# A minibinder against flagellar protein FliT

The target was flagellar protein FliT from Rhodocyclales, possibly a single domain of it.

Target sequence: MLTPEICAAMYQCYASMLTAAQNNDLEALSAHEHTLAQLRMRAVEQHTPIELNRESIETMQAQIARMLEIDAQILEYVGPLLEETRKLLSGSVKDRAVRNAYRSAEF

Starting binder: MKKKKENKKELEKRLRILERYIFSWAGLEQIILLILIQILDESGIDEPFLEKVKKAYERYKKILE

Predicted complex (target, then binder):
Amino acid sequence: MLTPEICAAMYQCYASMLTAAQNNDLEALSAHEHTLAQLRMRAVEQHTPIELNRESIETMQAQIARMLEIDAQILEYVGPLLEETRKLLSGSVKDRAVRNAYRSAEF
Amino acid sequence: MKKKKENKKELEKRLRILERYIFSWAGLEQIILLILIQILDESGIDEPFLEKVKKAYERYKKILE
């Protein structure tokens, strides 16, 4: 069960991860993702019912909405970087790109 | 002849971090959206906002397939 405490901590992790992604700081991104993974496990393992008051619900809603927005922004940075990294690791892909560029230049 | 994996080792480390983030992130997003849907239903949240959250959940569910 997601508690206000866990939700707030997850929000802070998302904010930190966005900053790390924008700065191309993959070491920081990895550290915050590790913390986020631990928080996710706590939320899954939390079975104690917690009665949420209106203020906590409103705060959690705002944090979740922001996490969804941050999520989309992180994907915009991570997605292309992942694809580029896969291409660079594939030497054959790099060799093919050079050959294609050469053939195109002949025109 | 390909020589050293100097840059390749760094790129492989980067790849593992990014792939783990994408997979872990999609699974986590799915759980968060499920919990959020439950909370919003119990709290009587506006139907348009709840529908937006449900659509995001279905999108990430497809990504995990």
């Amino acid at each position: 069960m997601l508690t206000p405490e866990i939700c707030a901590a997850m929000y802070q992790c998302y904010a930190s991860m966005l900053t790390a992604a924008q700065n191309n700081d993959l070491e920081a991104l990895s550290a915050h993702e590790h913390t986020l993974a631990q928080l996710r496990m706590r939320a899954v393992e939390q079975h104690t019912p917690i009665e949420l008051n209106r203020e906590s619900i409103e705060t959690m809603q705002a944090q979740i909405a922001r996490m969804l927005e941050i999520d989309a922004q992180i994907l915009e940075y991570v997605g292309p970087l992942l694809e580029e990294t896969r291409k660079l690791l594939s030497g054959s892909v790099k060799d093919r790109a050079v050959r294609n560029a050469y053939r195109s230049a002949e025109f | 002849m390909k020589k050293k994996k100097e840059n390749k080792k760094e790129l492989e480390k980067r790849l593992r971090i990014l792939e783990r983030y994408i997979f872990s992130w999609a699974g986590l997003e799915q759980i968060i959206l499920l919990i959020l849907i439950q909370i919003l239903d119990e709290s009587g949240i506006d139907e348009p906002f709840l529908e937006k959250v449900k659509k995001a959940y279905e999108r990430y569910k497809k990504i995990l397939e």

All structures and effects described here were predicted, and none rests on a binding measurement.

## The binder's helices and connecting loop

Round 1 made the change R20→H in the binder's first helix, and the predicted likelihood of binding stayed about the same. The model could not place either version reliably on FliT, so there were no contacts to compare. The starting design remained the incumbent, the best design so far.

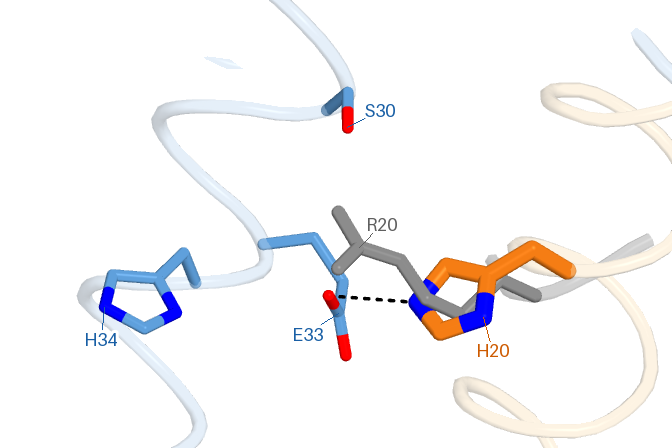
R20→H near FliT S30, E33 and H34, with the old side chain gray, the new one orange and target residues blue. These views use one predicted model apiece and draw its polar contacts as dashes; the discussion ignores those that don't recur across predictions.

In round 2, E19→D + Y21→D in the first helix was expected to hurt, and was dropped. Aspartate favors helices less than either residue it replaced, which may have mattered, but neither design had a dependable placement to show a cause.

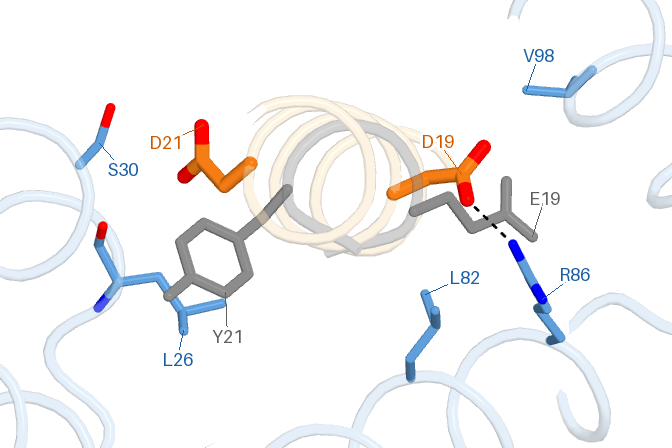
E19→D + Y21→D, with the old binder laid onto the new pose, near FliT L26, S30, L82 and R86.

Round 3 tried I45→V in the binder's loop, which made no appreciable difference to the prediction. The side chain lost only one carbon, the binding mode remained undefined, and the incumbent stayed.

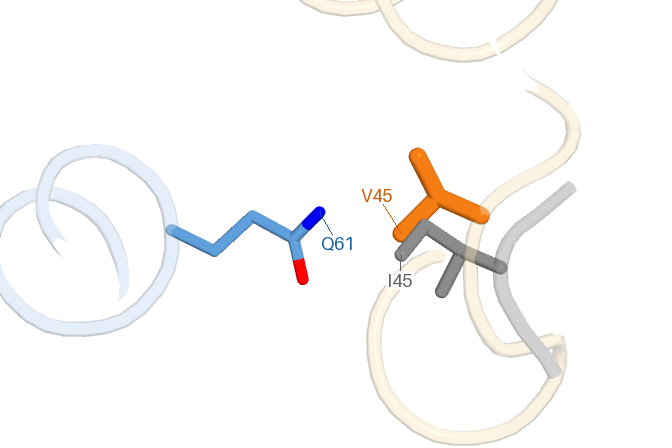
I45→V beside FliT Q61.

With K8→V + L18→F + I32→L in round 4, the binder was less likely to bind, by the model. These first-helix changes removed a charge and reshaped two hydrophobic side chains. With the placement still uncertain, the loss went unexplained, and none was kept.

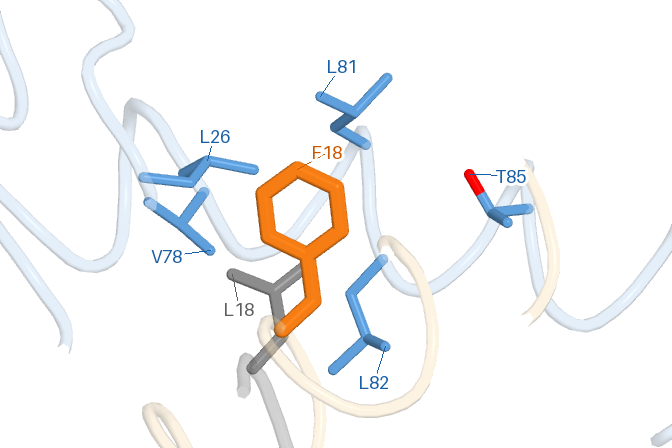
L18→F among FliT L26, V78, L81, L82 and T85.

Round 5 combined I35→V + Y60→F, one change in each helix, and was expected neither to help nor to hurt. Removing a carbon from one side chain and a hydroxyl from the other left the complex unresolved, and the incumbent stood.

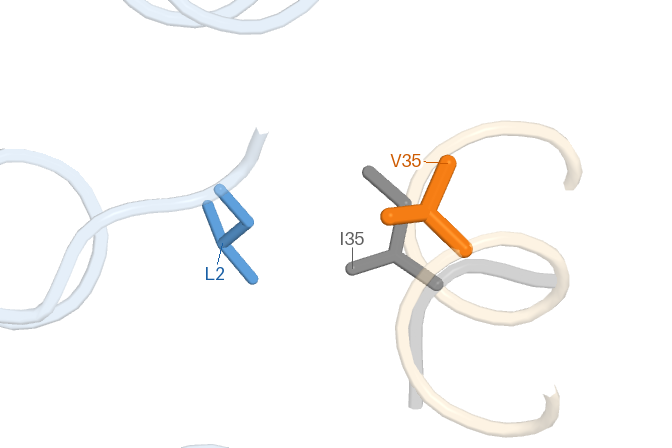
I35→V near FliT L2.

For L18→M + Y21→L in round 6, the modelled chance of binding was essentially unchanged. Both first-helix positions received hydrophobic, helix-friendly residues, but no reliable interface emerged, and the pair was set aside.

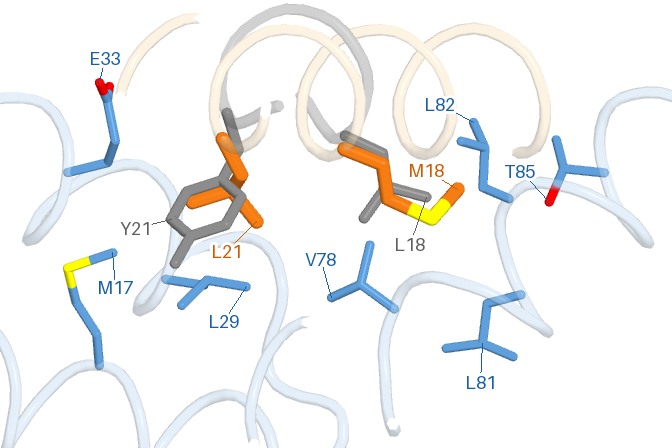
L18→M + Y21→L near FliT M17, L29, V78, L81 and L82.

Round 7 introduced L40→F in the loop, and the model judged this binder more likely to bind. It became the incumbent, and its placement was definite enough for contacts to be read. Yet binder F40 made no consistent contact with FliT, so direct contacts did not explain the gain. The ring may have acted through the binder's own fold.

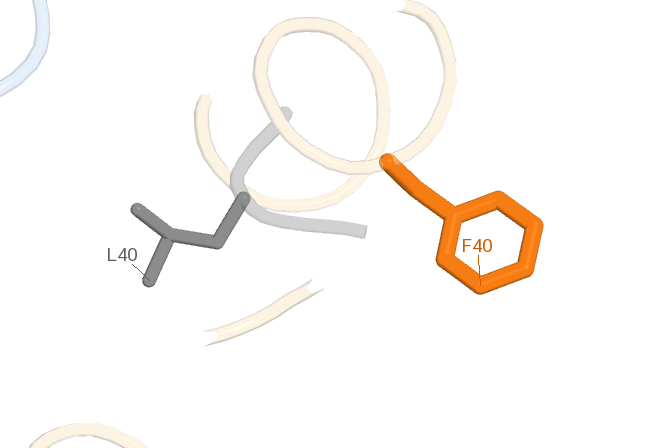
L40→F, with the old binder laid onto the new pose and no target residue close enough to be drawn.

## The surfaces around FliT L26, R40, I64 and L75

Round 8 tested K8→S + I17→V in the first helix, a pair expected to hurt. In the incumbent, binder K8 grazed FliT L89, and binder I17 rested against FliT L26 and S30. The variant could no longer be placed reliably and was discarded. Shortening both side chains may have thinned a hydrophobic contact, although their effects could not be separated.

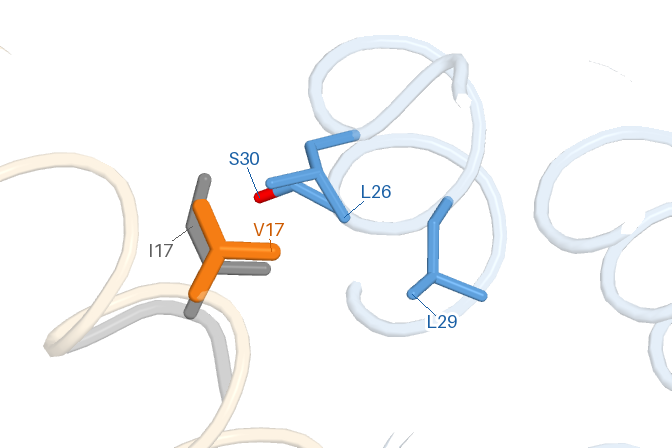
I17→V next to FliT L26, L29 and S30.

I32→Q + I39→L, in round 9, left the binder less likely to bind, by the model, and was not kept. Further along the first helix, binder I32 had brushed FliT L68, while binder I39 had lain against FliT I57 and Q61. The variant lost its defined binding mode. A polar amide facing leucine was one plausible cost, and the altered branching at position 39 was another.

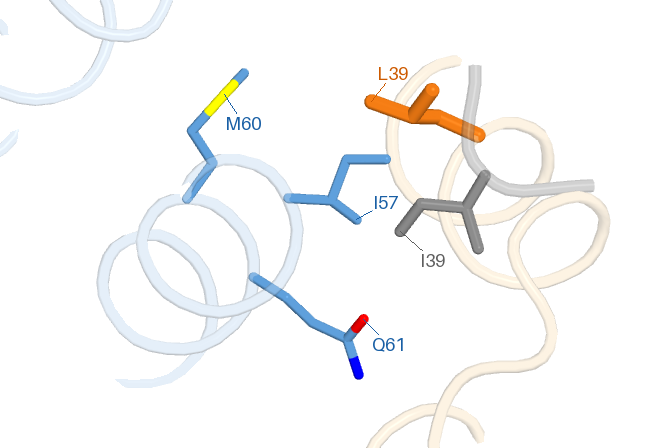
I39→L, with the variant laid onto the earlier design's pose, near FliT I57, M60 and Q61.

Round 10 brought G27→N + I35→F to the first helix. The pair was expected to help and entered the incumbent. Binder G27 had only skimmed FliT R40, whereas N27 hydrogen-bonded to that arginine and sat against both it and FliT A37. Binder I35 had met only FliT I64, but F35 also reached FliT L2, M60 and Q61.

Binder Q38 gained a contact with FliT M1 as well, while the salt bridge from binder K52 to FliT E69 disappeared. An amide suits an arginine partner and a broad ring suits a largely hydrophobic patch, so either change, or both, could have supplied the gain.

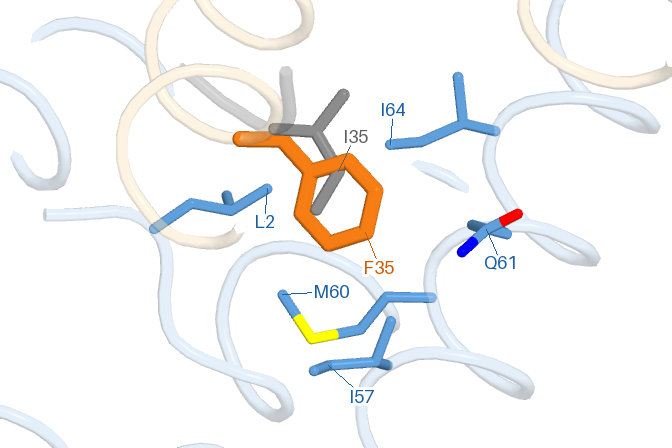
I35→F among FliT L2, I57, M60, Q61 and I64.

In round 11, R59→E in the second helix lowered the predicted likelihood of binding. Binder R59 had made light contact with FliT L68, D71, A72 and L75. Glutamate held none of these, and a new contact between binder L34 and FliT M1 did not compensate. The shorter, negative side chain probably lacked arginine's reach and was unwelcome near FliT D71, so R59 stayed.

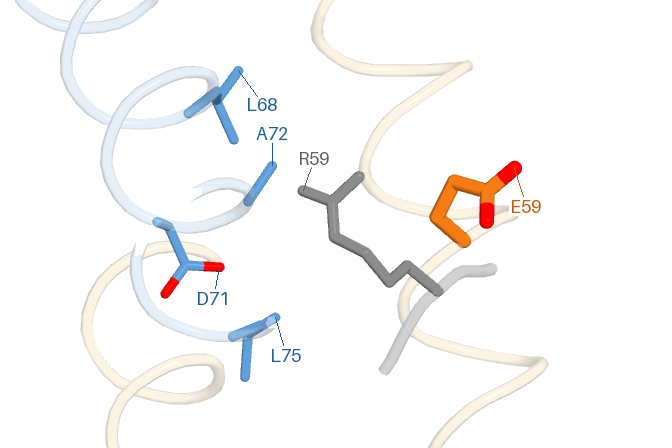
R59→E near FliT L68, D71, A72 and L75.

Round 12 paired I39→L + F49→G, which was expected to hurt and was rejected. Binder L39 still met FliT I57, as the isoleucine had. In the second helix, however, binder F49 had covered FliT Q61 and I64, and glycine offered no lasting contact. Added contacts from binder L28 to FliT M67 and from binder L34 to FliT M1 and L2 were not enough. Losing the ring for a helix-weakening residue seemed the likelier cause, though neither change was tested alone.

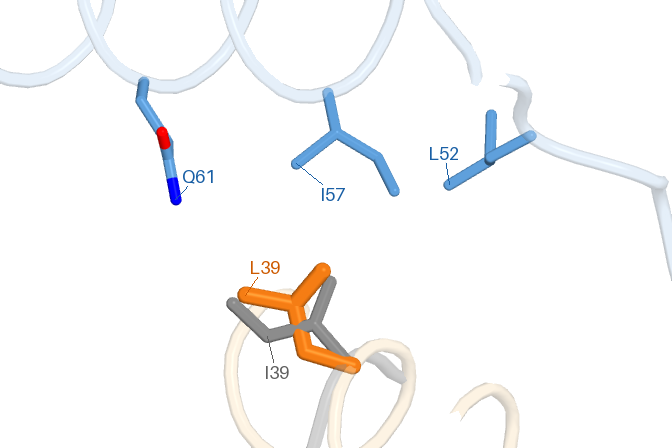
I39→L near FliT L52, I57 and Q61.

The binder carrying L34→F + F35→M in round 13 was less likely to bind, by the model, and the incumbent held. In the first helix, binder L34 had nestled against FliT A43 and V44, but F34 merely grazed FliT M1 and L2. Binder M35 kept FliT L2, M60 and I64 while trading FliT Q61 for I57, and binder Q38 lost FliT M1. The ring may have been too bulky at position 34, or flexible methionine a poorer fit at 35.

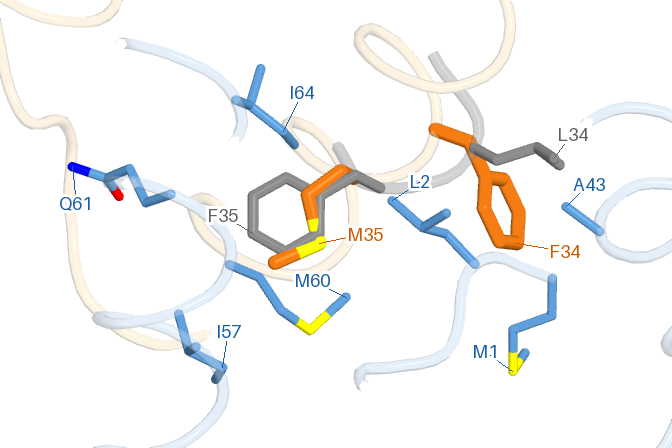
L34→F + F35→M near FliT M1, L2, A43, I57, M60 and I64.

## The two ends of the first helix

Round 14 made L11→S + E12→V, which was expected to help, and both changes were carried forward. Binder L11 had touched FliT T85, L88 and L89, while S11 kept only the last. Binder V12 met FliT L89 as the glutamate had, but with a nonpolar side chain better suited to leucine.

Farther away, binder N27 gained FliT L36, binder L28 gained FliT M67, and the salt bridge from binder K52 to FliT E69 returned, although binder R20 lost FliT H34. The local contacts alone did not explain the gain, which may have reflected a small reseating of the binder.

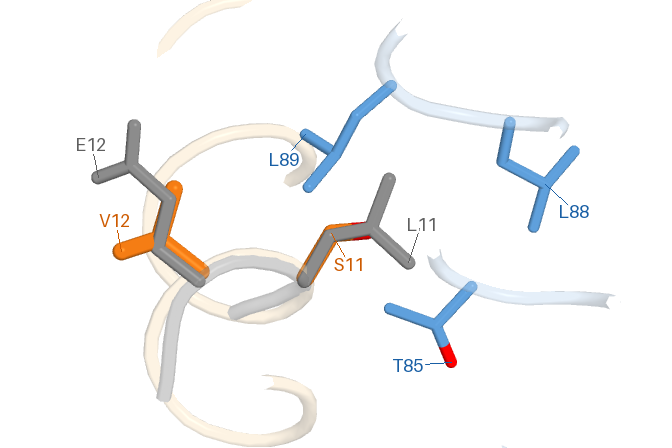
L11→S + E12→V beside FliT T85, L88 and L89.

After K8→R + E42→Y + I45→V in round 15, the model rated the binder more likely to bind, making it the new incumbent. Early in the first helix, binder R8 settled against FliT L89, which lysine had only brushed. In the loop, binder Y42 kept the glutamate's contact with FliT I57, added FliT R54 and hydrogen-bonded to FliT E58. Binder V45, like the isoleucine, scarcely reached FliT Q61.

Tyrosine plausibly offered a ring for packing and a hydrogen-bond donor where an acid had sat near another acid. I45→V had been neutral alone, albeit in a design with no defined placement, so the other two changes were likelier contributors.

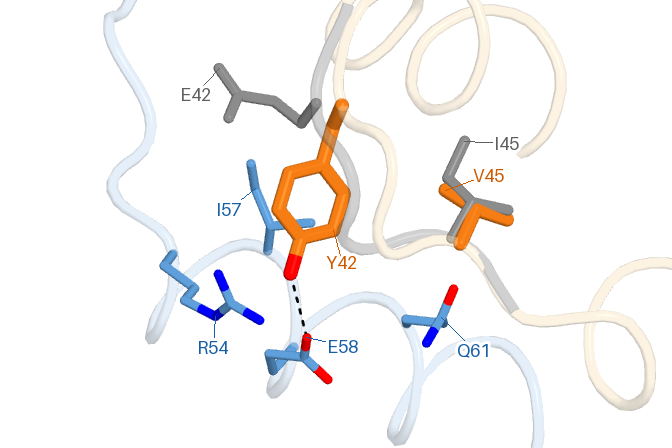
E42→Y + I45→V near FliT R54, I57, E58 and Q61.

## The central interface and the second helix

Round 16 tried S24→A in the first helix, and the change was expected to hurt. Both serine and alanine lay against FliT E33, so the contacts did not account for the loss. The hydroxyl may have suited that charged neighbor, although no hydrogen bond was seen. Binder S24 was retained.

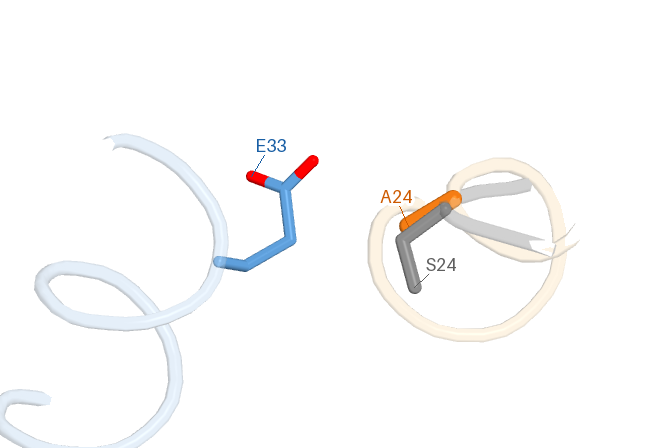
S24→A beside FliT E33.

In round 17, L18→F + Q30→K + I63→L made binding less likely, by the model, and was dropped. Binder L18 had fitted among FliT L26, V78, L81 and L82, whereas F18 kept only the last. Binder K30 retained the glutamine's contacts with FliT R40 and V44, but put a positive charge beside the arginine. In the second helix, binder I63 had rested on FliT L75, while L63 only skimmed FliT L82 and R86.

The whole binder shifted. Its S11 and V12 left FliT L89, and its R14 moved from FliT L26 to L81. New contacts from binder R20 to FliT S30 and from binder Y21 to FliT D71 did not make up the difference. A ring too large for the leucine's place would also fit round 4, but L18→F was never isolated.

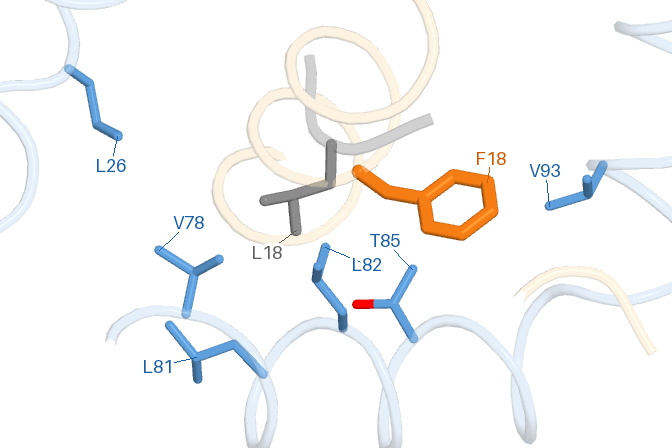
L18→F among FliT L26, V78, L81, L82, T85 and V93.

Round 18 applied N27→A + I32→A + Y60→W, which was expected to hurt severely, and the incumbent was kept. Binder N27 had contacted FliT L36 and A37 and hydrogen-bonded to FliT R40. Binder I32 had covered FliT I64 and L68. From the second helix, binder Y60 had lain against FliT L75 and hydrogen-bonded to FliT D71.

The variant could not be placed with any assurance. Alanine lacks both the amide and the hydrophobic bulk, and tryptophan lacks the hydroxyl, so several supports were probably removed at once.

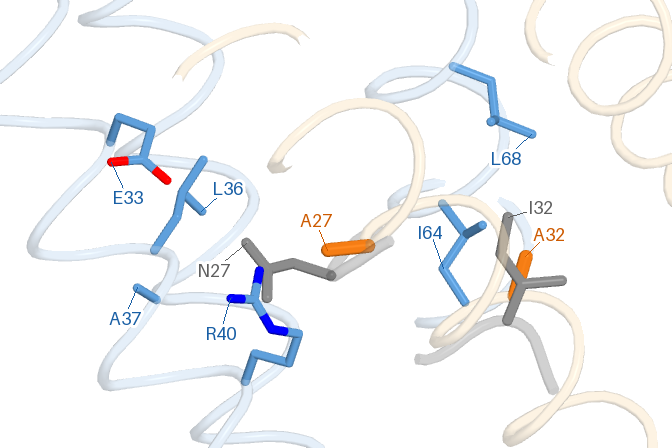
N27→A + I32→A near FliT E33, L36, A37, R40, I64 and L68.

## The complete interface

The best design overall came from round 15 and carried K8→R + L11→S + E12→V + G27→N + I35→F + L40→F + E42→Y + I45→V. By the model, it was far more likely to bind than the start, and its interface was predicted with confidence.

Final binder: MKKKKENRKESVKRLRILERYIFSWANLEQIILLFLIQIFDYSGVDEPFLEKVKKAYERYKKILE

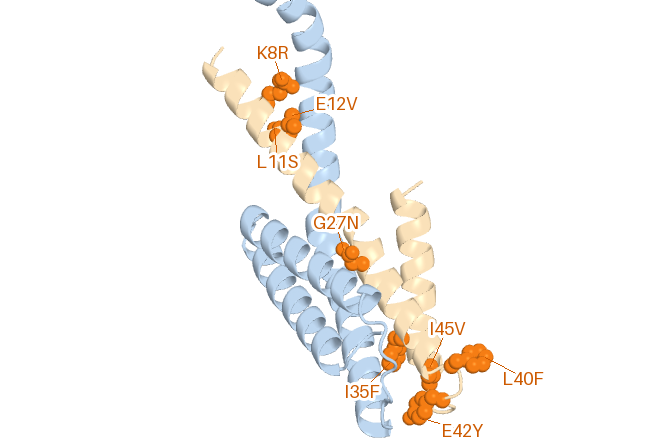
The whole final complex, with FliT pale blue, the binder pale orange and side chains that differ from the start as orange spheres.

The predictions favored a long first helix presenting well-fitted hydrophobic side chains. Binder I17 and L18 met FliT L26, with L18 also reaching the patch around FliT V78 and L82. Binder L28, I31 and I32 covered a surface including FliT M10, Y14, M67 and L68, and binder L34 met FliT A43 and V44. Aromatic rings at binder positions 35 and 49 suited FliT Q61 and I64, while binder R8 and V12 flanked FliT L89. Phenylalanine was favored at binder position 40 despite making no steady contact.

Polar groups were favored where FliT offered a partner: binder N27 at FliT R40, binder Y42 at FliT E58, and binder Y21 and Y60 at FliT D71. Salt bridges joined binder K13, E19, R20 and K52 to FliT E27, R86, E33 and E69, respectively, though these were not individually tested in the final complex.

The clearest things to avoid, each tested alone, were glutamate in place of binder R59 and alanine in place of binder S24. On the weaker evidence of combined changes, the predictions also disfavored larger rings at binder positions 18, 34 and 60, a polar or small residue at 32, and stripping back the side chains at 27 and 49.